# Nanobody edits against a Vagococcus DUF1858 domain-containing protein

Target sequence: MIKISKEATVFDLIETYPKIKDILIELGLNGVENPLMLRTAGKKMTVFKGAKMKKIPWDDVVNKFQENGIIFEEEAE

Starting nanobody (VHH) sequence: EVQLVESGGGVVQPGGSLRLSCAASGFRKAAEMFSWVRQAPGKGPEWVSSISINSQPRYYADSVKGRFTISRDNSKNTLYLQMNSLRPEDTALYYCAREPTHKQGSQAKSSQGTLVTVSS

This is the structural model for those sequences.
Amino acid sequence: MIKISKEATVFDLIETYPKIKDILIELGLNGVENPLMLRTAGKKMTVFKGAKMKKIPWDDVVNKFQENGIIFEEEAE
Amino acid sequence: EVQLVESGGGVVQPGGSLRLSCAASGFRKAAEMFSWVRQAPGKGPEWVSSISINSQPRYYADSVKGRFTISRDNSKNTLYLQMNSLRPEDTALYYCAREPTHKQGSQAKSSQGTLVTVSS
Repeated sequence: MIKISKEATVFDLIETYPKIKDILIELGLNGVENPLMLRTAGKKMTVFKGAKMKKIPWDDVVNKFQENGIIFEEEAE
Repeated sequence: EVQLVESGGGVVQPGGSLRLSCAASGFRKAAEMFSWVRQAPGKGPEWVSSISINSQPRYYADSVKGRFTISRDNSKNTLYLQMNSLRPEDTALYYCAREPTHKQGSQAKSSQGTLVTVSS
């Protein structure tokens, strides 16, 4: 299981784990397909904030990530 | 054809205000998310603000929080940026980006932007 922080930005997550990009697209967070937006907004947005912007239930996000062997830590260690 | 057209830029003194507009045409549905991005001369692009389809939540870059307000009118498919307390550092070409739903398939083309110059 890969553990990631809720405080990590979308940009950093995709840089570290490229498969997260596909997971986000499947969830409906399509902005990551735009290289400009990924390099600008993506450096300030977390997955949690993006989900709120797109009205995606957090449980759906958690479940999709877990299906791909990834879990969110509750707080930064 | 699908277009984004920005307007409202101009030259203002420090401390002044401007209101930018971005009209989207050729789309059948209101965008899920709109964003403002700016690019200062000789710099890379910088995200400014984003707004959700229901106008909540709204997020701002730290550099503009408290001074800029993003808003939208879904009936006109139009995005706005109210800029107050402008500083010389806000001088840039401002342009908007539309984030389509997964059902739409493609993004709107890049626009020319609207130039904001803050100079004494």

The site on the DUF1858 protein was mostly helical, combining hydrophobic residues (L36, M37, A41, M45, M53) with lysines (K44, K49, K52, K54, K55) and a more polar stretch around N30 and N34. In the starting complex, binder M33, S52, P57 and Y59 gathered around target M53, while binder P45, W47 and Y95 together covered target L36, T40, A41 and K44. Numbering is sequential along each chain and follows no antibody scheme.

All structures and effects on binding were computed, not measured. Each mutant was compared with the parent sequence, meaning the best design up to that point, and an edit was carried forward only where stated.

## 1. Q56D

Binder Q56 made a backbone hydrogen bond to target K55. When the binder underwent Q56D, its complex with the target was predicted to form more readily, and this mutant became the parent sequence. D56 kept the same bond, so the contacts did not explain the gain. A negative charge may have suited this lysine-rich part of the target.

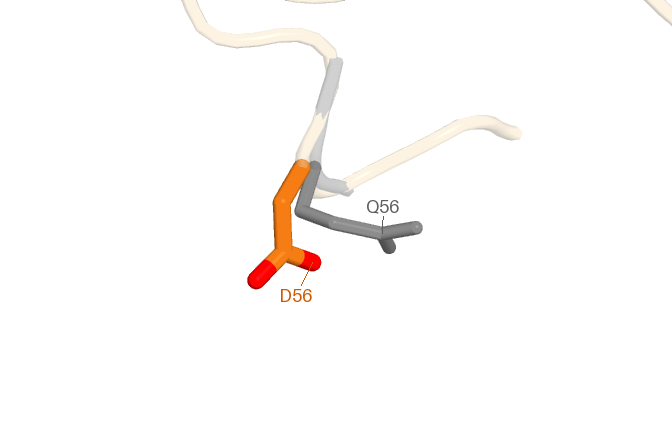
Q56D, with the old side chain in gray and the new one in orange; target residues, blue in close-ups, were too distant to be drawn here. Only one of the repeated predictions is pictured each time, with dashes for its possible hydrogen bonds; the text goes by what most predictions agree on, which may be fewer bonds.

## 2. Q107E

Binder Q107 had hydrogen-bonded to target N34 at the start, but had no stable contact in the current parent sequence. Under Q107E, predicted affinity for the target held about steady, and the edit was not kept. E107 found no lasting partner either, suggesting that an added negative charge did not help at every position.

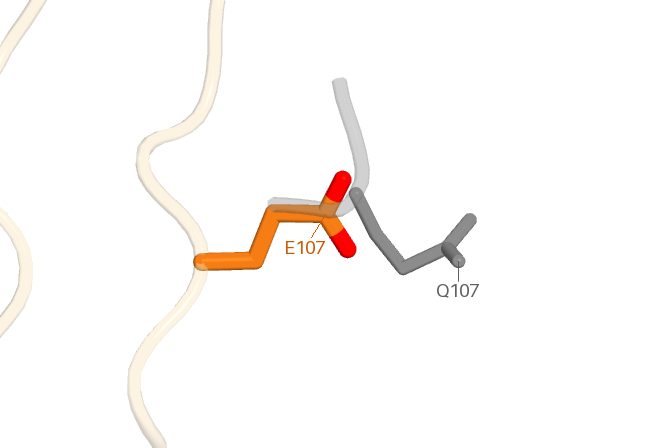
Q107E, with the old binder superimposed on the new pose and no target residue near enough to draw.

## 3. T101D

Binder T101 had no persistent contact with the target. Upon T101D, the modelled complex formed far more readily, and Q56D/T101D became the parent sequence. D101 also lacked a stable contact, but binder R98 and P100 gained backbone hydrogen bonds to target N34 and N30, respectively, and binder M33 now met target M37. The aspartate probably acted indirectly, perhaps by favoring a loop shape that fitted the target.

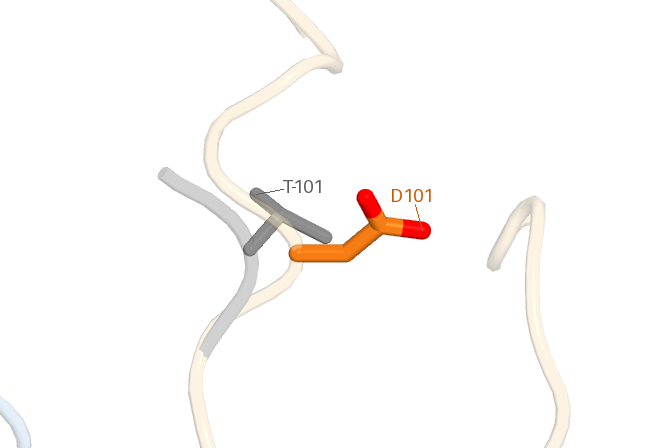
T101D, with no target residue close enough to be shown.

## 4. N54S

Binder N54 formed a hydrogen bond with target K55. Relative to the parent sequence, N54S made the nanobody a far poorer predicted binder. S54 only grazed the lysine. Serine can also accept a hydrogen bond, but its shorter side chain probably could not place an oxygen where the asparagine had.

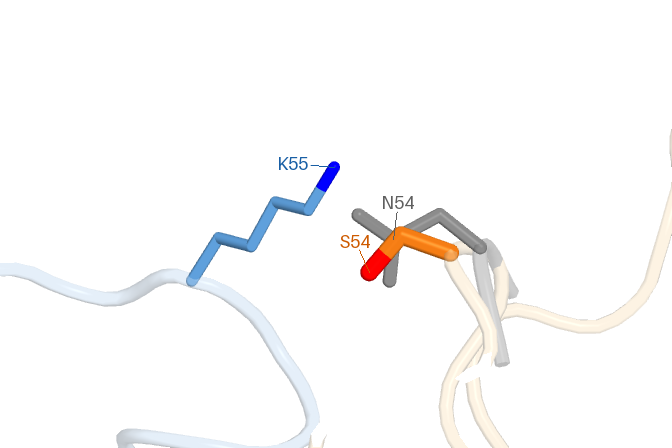
N54S beside target K55.

## 5. Y59F

Binder Y59 lay against target M45, K49 and M53. Once Y59F was made, predicted recognition of the target deteriorated sharply. The mutant could not be placed reliably on the target, so its contacts were unknown. Because the edit removed only a hydroxyl, that group seemed to matter, although no hydrogen bond from it to the target had been identified.

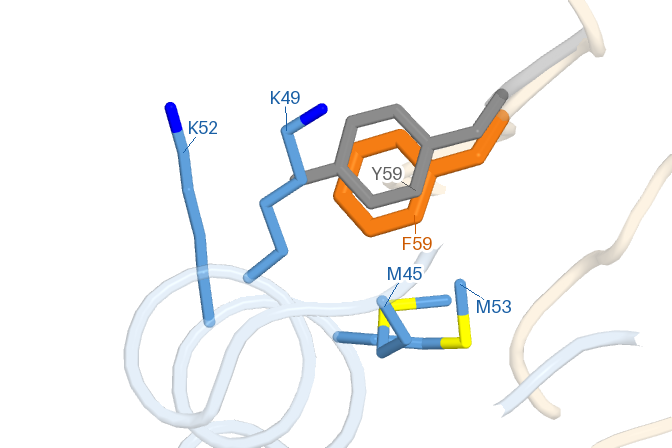
Y59F with target M45, K49, K52 and M53.

## 6. N54K

In the parent sequence, N54 was the hydrogen-bonding partner of target K55. With N54K in the binder, the complex was expected to form far less readily. The new lysine held no consistent contact with the target. Its charged amine could not accept a hydrogen bond and may also have been repelled by the target's lysines.

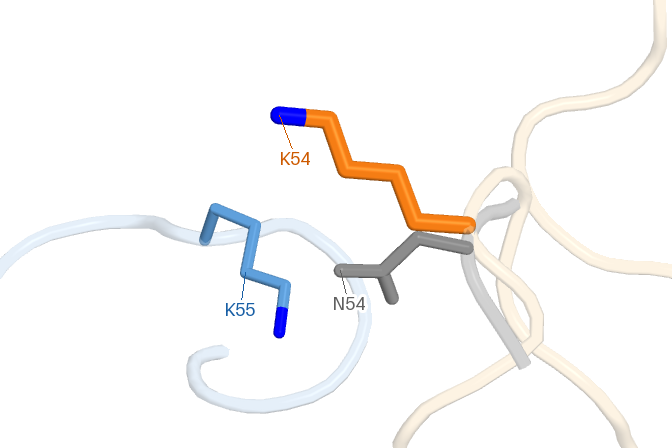
Binder edit N54K beside target K55.

## 7. M33N

Binder M33 rested against target M37 and M53. Under M33N, computed affinity went down steeply. N33 retained only target M53. Binder E32, A97 and R98 lost contacts with target K54, M37 and N34, respectively, although binder E99 gained a salt bridge to target K54 and binder P100 reached target G31. A short, polar amide was probably a poor match for the two target methionines.

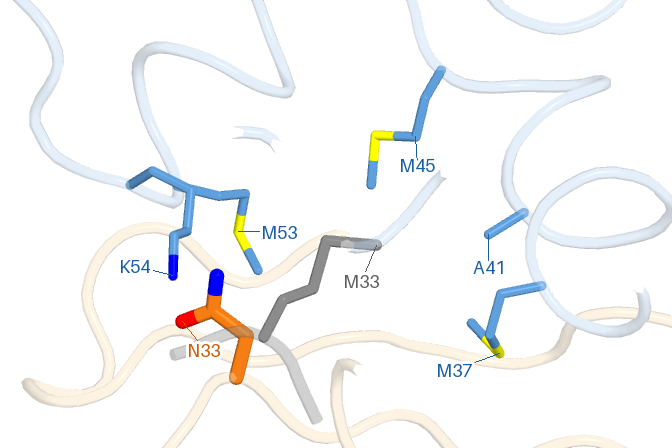
M33N among target M37, A41, M45, M53 and K54.

## 8. E32D

Binder E32 lay along target K54 and formed a salt bridge with it. Upon E32D, the modelled complex formed less readily. D32 kept both interactions, and binder E99 also paired with that lysine, but binder M33 and Y95 lost their contacts with target M37 and L36, respectively. Holding the bridge with a shorter side chain may have pulled the binder away from its hydrophobic packing.

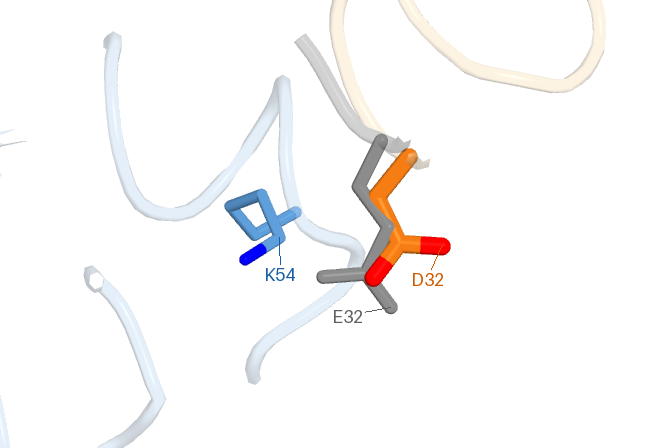
E32D next to target K54.

## 9. S52T

Binder S52 sat against target M53. Compared with the parent sequence, S52T gave a much poorer binder in the prediction. T52 scarcely reached the methionine, binder N54 and D56 lost their hydrogen bonds to target K55, and the salt bridge to target K54 passed from binder E32 to E99. The extra methyl group probably crowded a close fit and displaced the adjoining loop.

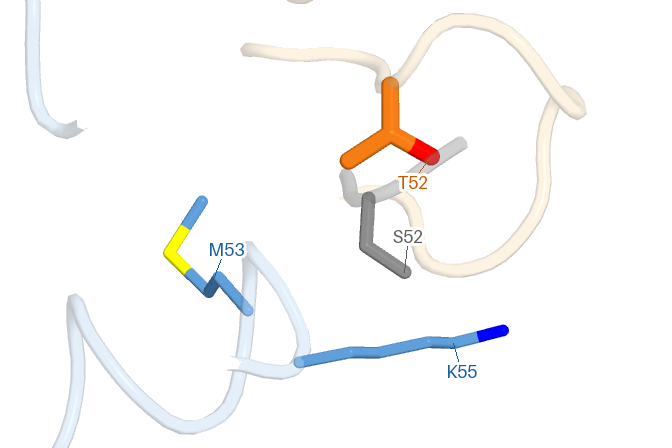
S52T with target M53 and K55.

## 10. M33W

The parent sequence's M33 spanned target M37 and M53. With M33W made, recognition of the target was predicted to deteriorate greatly. W33 kept both contacts and added target M45, and binder E99 gained a salt bridge to target K54, but binder P100 lost its backbone hydrogen bond to target N30. The bulky, rigid ring may have reached more of the target at the expense of the surrounding fit.

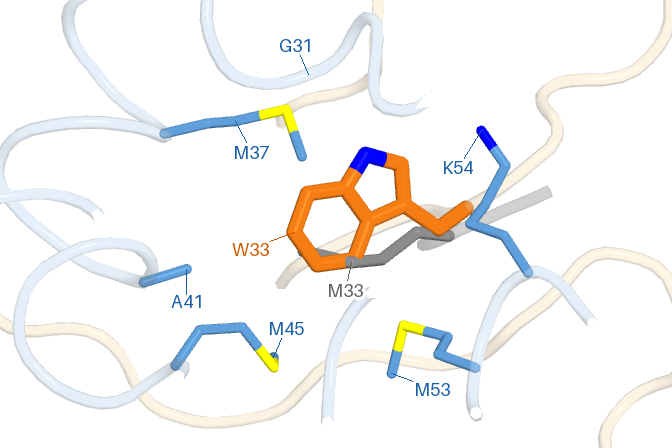
M33W among target G31, M37, A41, M45, M53 and K54.

## 11. M33I

Binder M33 made hydrophobic contact with target M37 and M53. When the binder underwent M33I, the complex was predicted to form less readily. I33 touched target M53 and K54 but no longer M37, while binder R98 and E99 lost their contacts with target N34 and N30. Hydrophobicity alone appeared insufficient; together with the asparagine and tryptophan mutants, this suggested a need for methionine's long, flexible, unbranched shape.

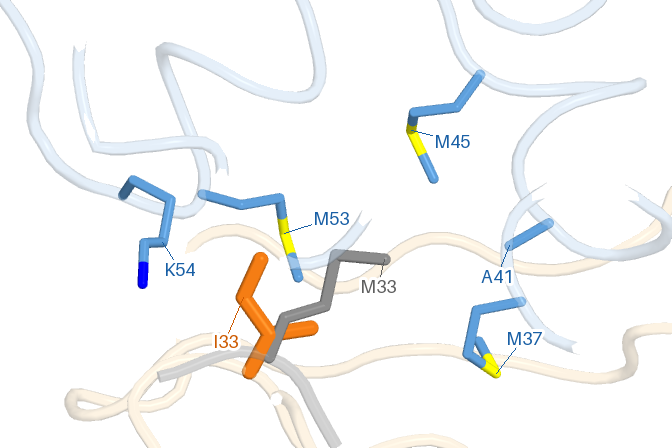
M33I with target M37, A41, M45, M53 and K54.

## 12. P100H

Binder P100 made a backbone hydrogen bond to target N30. Under P100H, predicted affinity went down. H100 had no lasting contact with the target, binder R98 lost its bond to target N34, and binder M33 and A97 came away from target M37. Proline restricts the backbone, and its ring may have held this loop in a shape that supported those interactions.

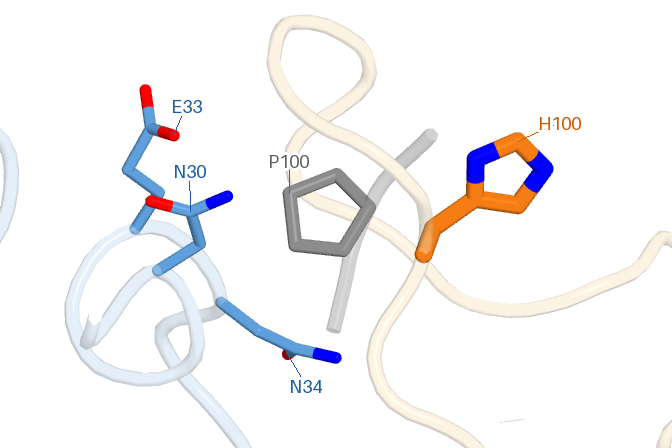
P100H near target N30, E33 and N34.

## 13. Y59I

Binder Y59 covered target M45, K49 and M53. Upon Y59I, the computed complex formed far less readily. I59 reached only M53. Binder S52 lost its packing against that residue, binder E32 its salt bridge, and binder N54 its hydrogen bond. A shorter, branched side chain probably could not replace the broad face of tyrosine, and neighboring contacts seemed to loosen as a result.

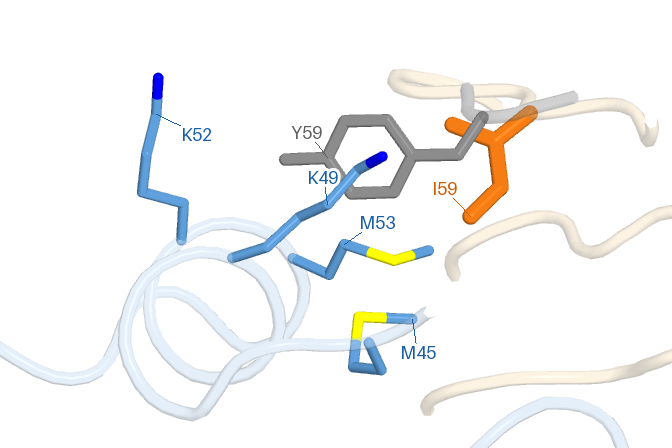
Y59I beside target M45, K49, K52 and M53.

## 14. S50G

Binder S50 made only glancing contact with target M45 and M53. Relative to the parent sequence, S50G made the nanobody a poorer predicted binder. G50 remained at the edge of M53 alone, a small difference that did little to explain the outcome. Glycine may have left a gap or made the binder's strand more flexible.

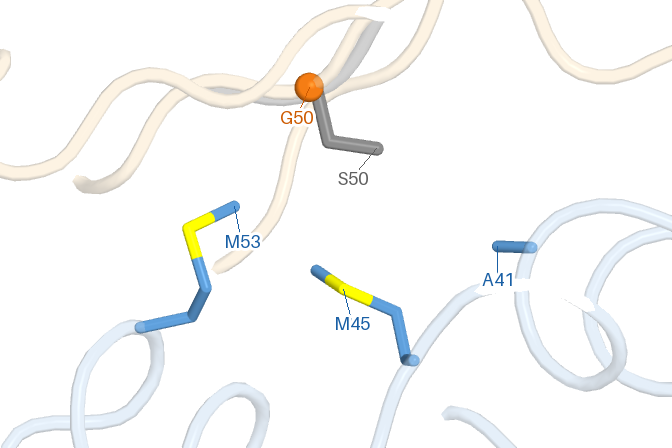
S50G with target A41, M45 and M53.

## 15. Y59W

The parent sequence's Y59 leaned on target M45, K49 and M53. Once Y59W was made, modelled recognition deteriorated severely. No dependable arrangement of the complex emerged, leaving no contacts to interpret. Taken with phenylalanine and isoleucine, the result suggested that the position needed both the ring size and the hydroxyl of tyrosine.

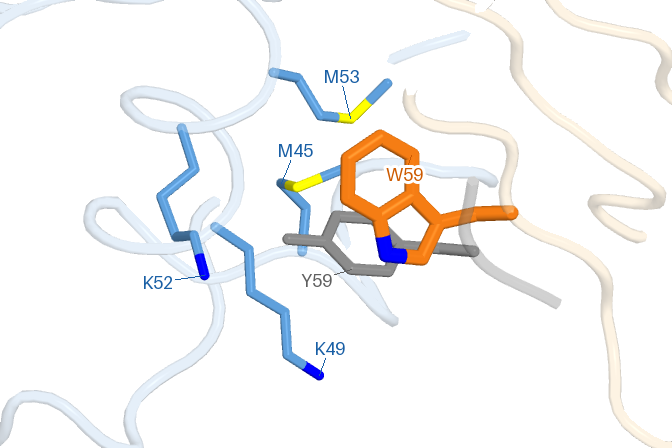
Y59W near target M45, K49, K52 and M53.

## 16. E32Q

Binder E32 engaged target K54 through packing and a salt bridge. With E32Q in the binder, the complex was expected to form far less readily. Q32 kept the packing without the bridge, and binder M33, R98 and E99 lost contacts with target M37, N34 and N30, respectively. A new bridge from binder E99 to target K54 did not compensate. Since aspartate had cost less, charge seemed to matter most here, with length also contributing.

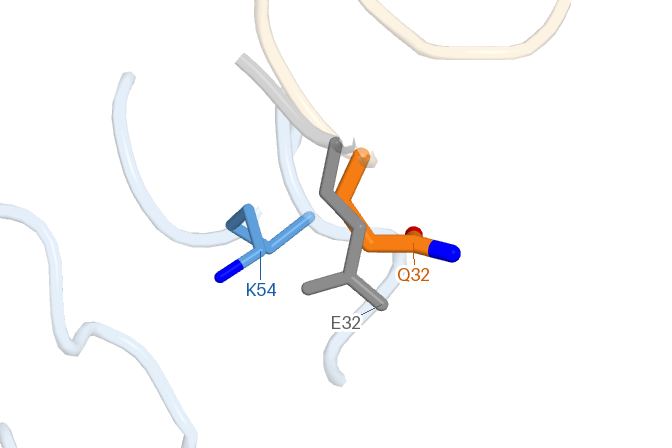
E32Q beside target K54.

## 17. I51L

Binder I51 only brushed target M53. Under I51L, predicted affinity went down sharply. The mutant's placement on the target was uncertain, so contacts offered no explanation. This position usually points into a nanobody's core, and moving the side chain's branch may have disturbed the strand carrying binder S50 and S52.

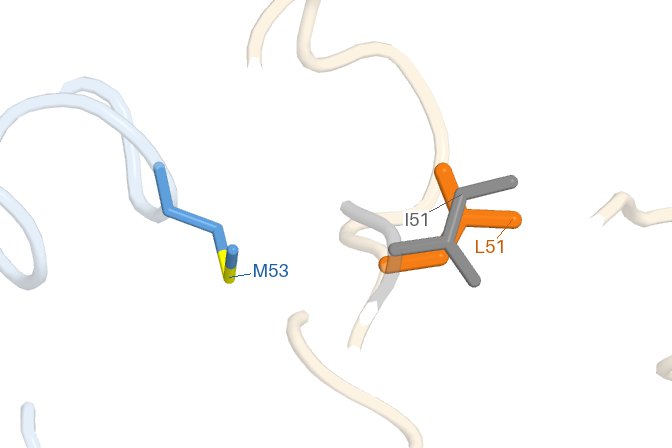
I51L next to target M53.

## 18. S50T

Binder S50 lay at the fringe of target M45 and M53. Upon S50T, the modelled complex formed far less readily. T50 now pressed against M53, and other contacts appeared, including binder V37 with target L36. However, binder M33 shifted from target M37 to K54, and binder N54 and D56 lost their bonds to target K55. The added methyl may have wedged the surfaces out of register, in a space that glycine had underfilled.

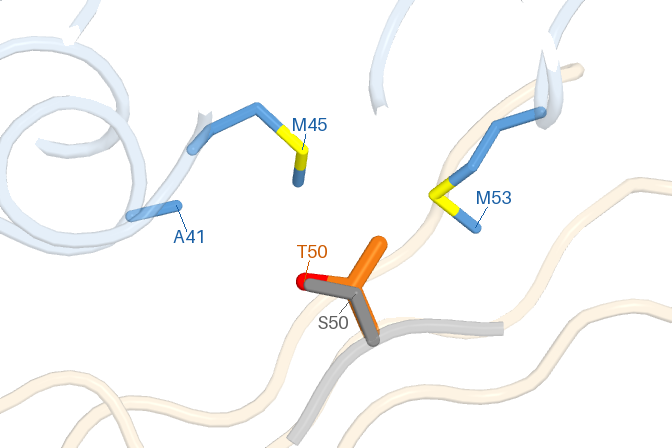
S50T among target A41, M45 and M53.

## The best design and what the target favored

The best design was Q56D/T101D. It was predicted to bind far better than the starting nanobody, with moderate confidence in its modelled interface.

Final sequence: EVQLVESGGGVVQPGGSLRLSCAASGFRKAAEMFSWVRQAPGKGPEWVSSISINSDPRYYADSVKGRFTISRDNSKNTLYLQMNSLRPEDTALYYCAREPDHKQGSQAKSSQGTLVTVSS

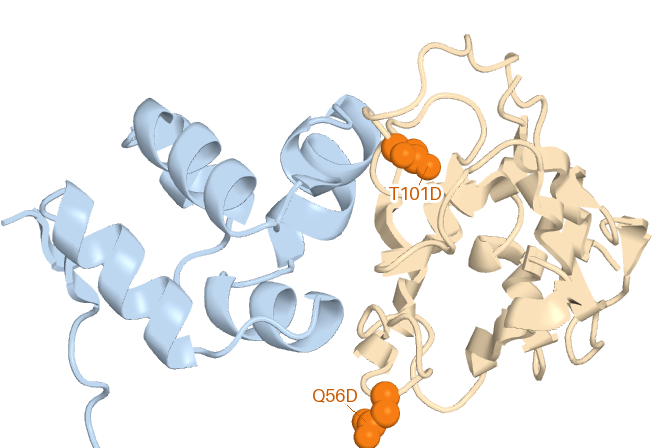
The whole final complex, with the target in pale blue, the binder in pale orange and the Q56D/T101D side chains as orange spheres.

The predictions favored a close fit around target M53. On the binder, this meant a flexible methionine at 33 reaching across to target M37, a tyrosine at 59 extending over target M45 and K49, small serines at 50 and 52, and isoleucine between them. Binder V37, P45, W47, P57, Y95 and A97 supplied further packing, but their preferences went untested.

Facing the target's lysines, the predictions favored binder glutamate at 32 for a salt bridge to target K54, with asparagine at 54 and aspartate at 56 beside target K55. Toward target N30 and N34, they favored binder proline at 100 and aspartate at 101, probably to support the loop's backbone hydrogen bonds.

The changes to avoid in the binder, according to the predictions, were added bulk or branching at 33, 50 and 52, a short polar residue at 33, glycine at 50, a shorter or neutral side chain at 32, serine or lysine at 54, and histidine at 100. Even the conservative edits Y59F and I51L carried large predicted costs, and new contacts did not pay off when established ones were lost.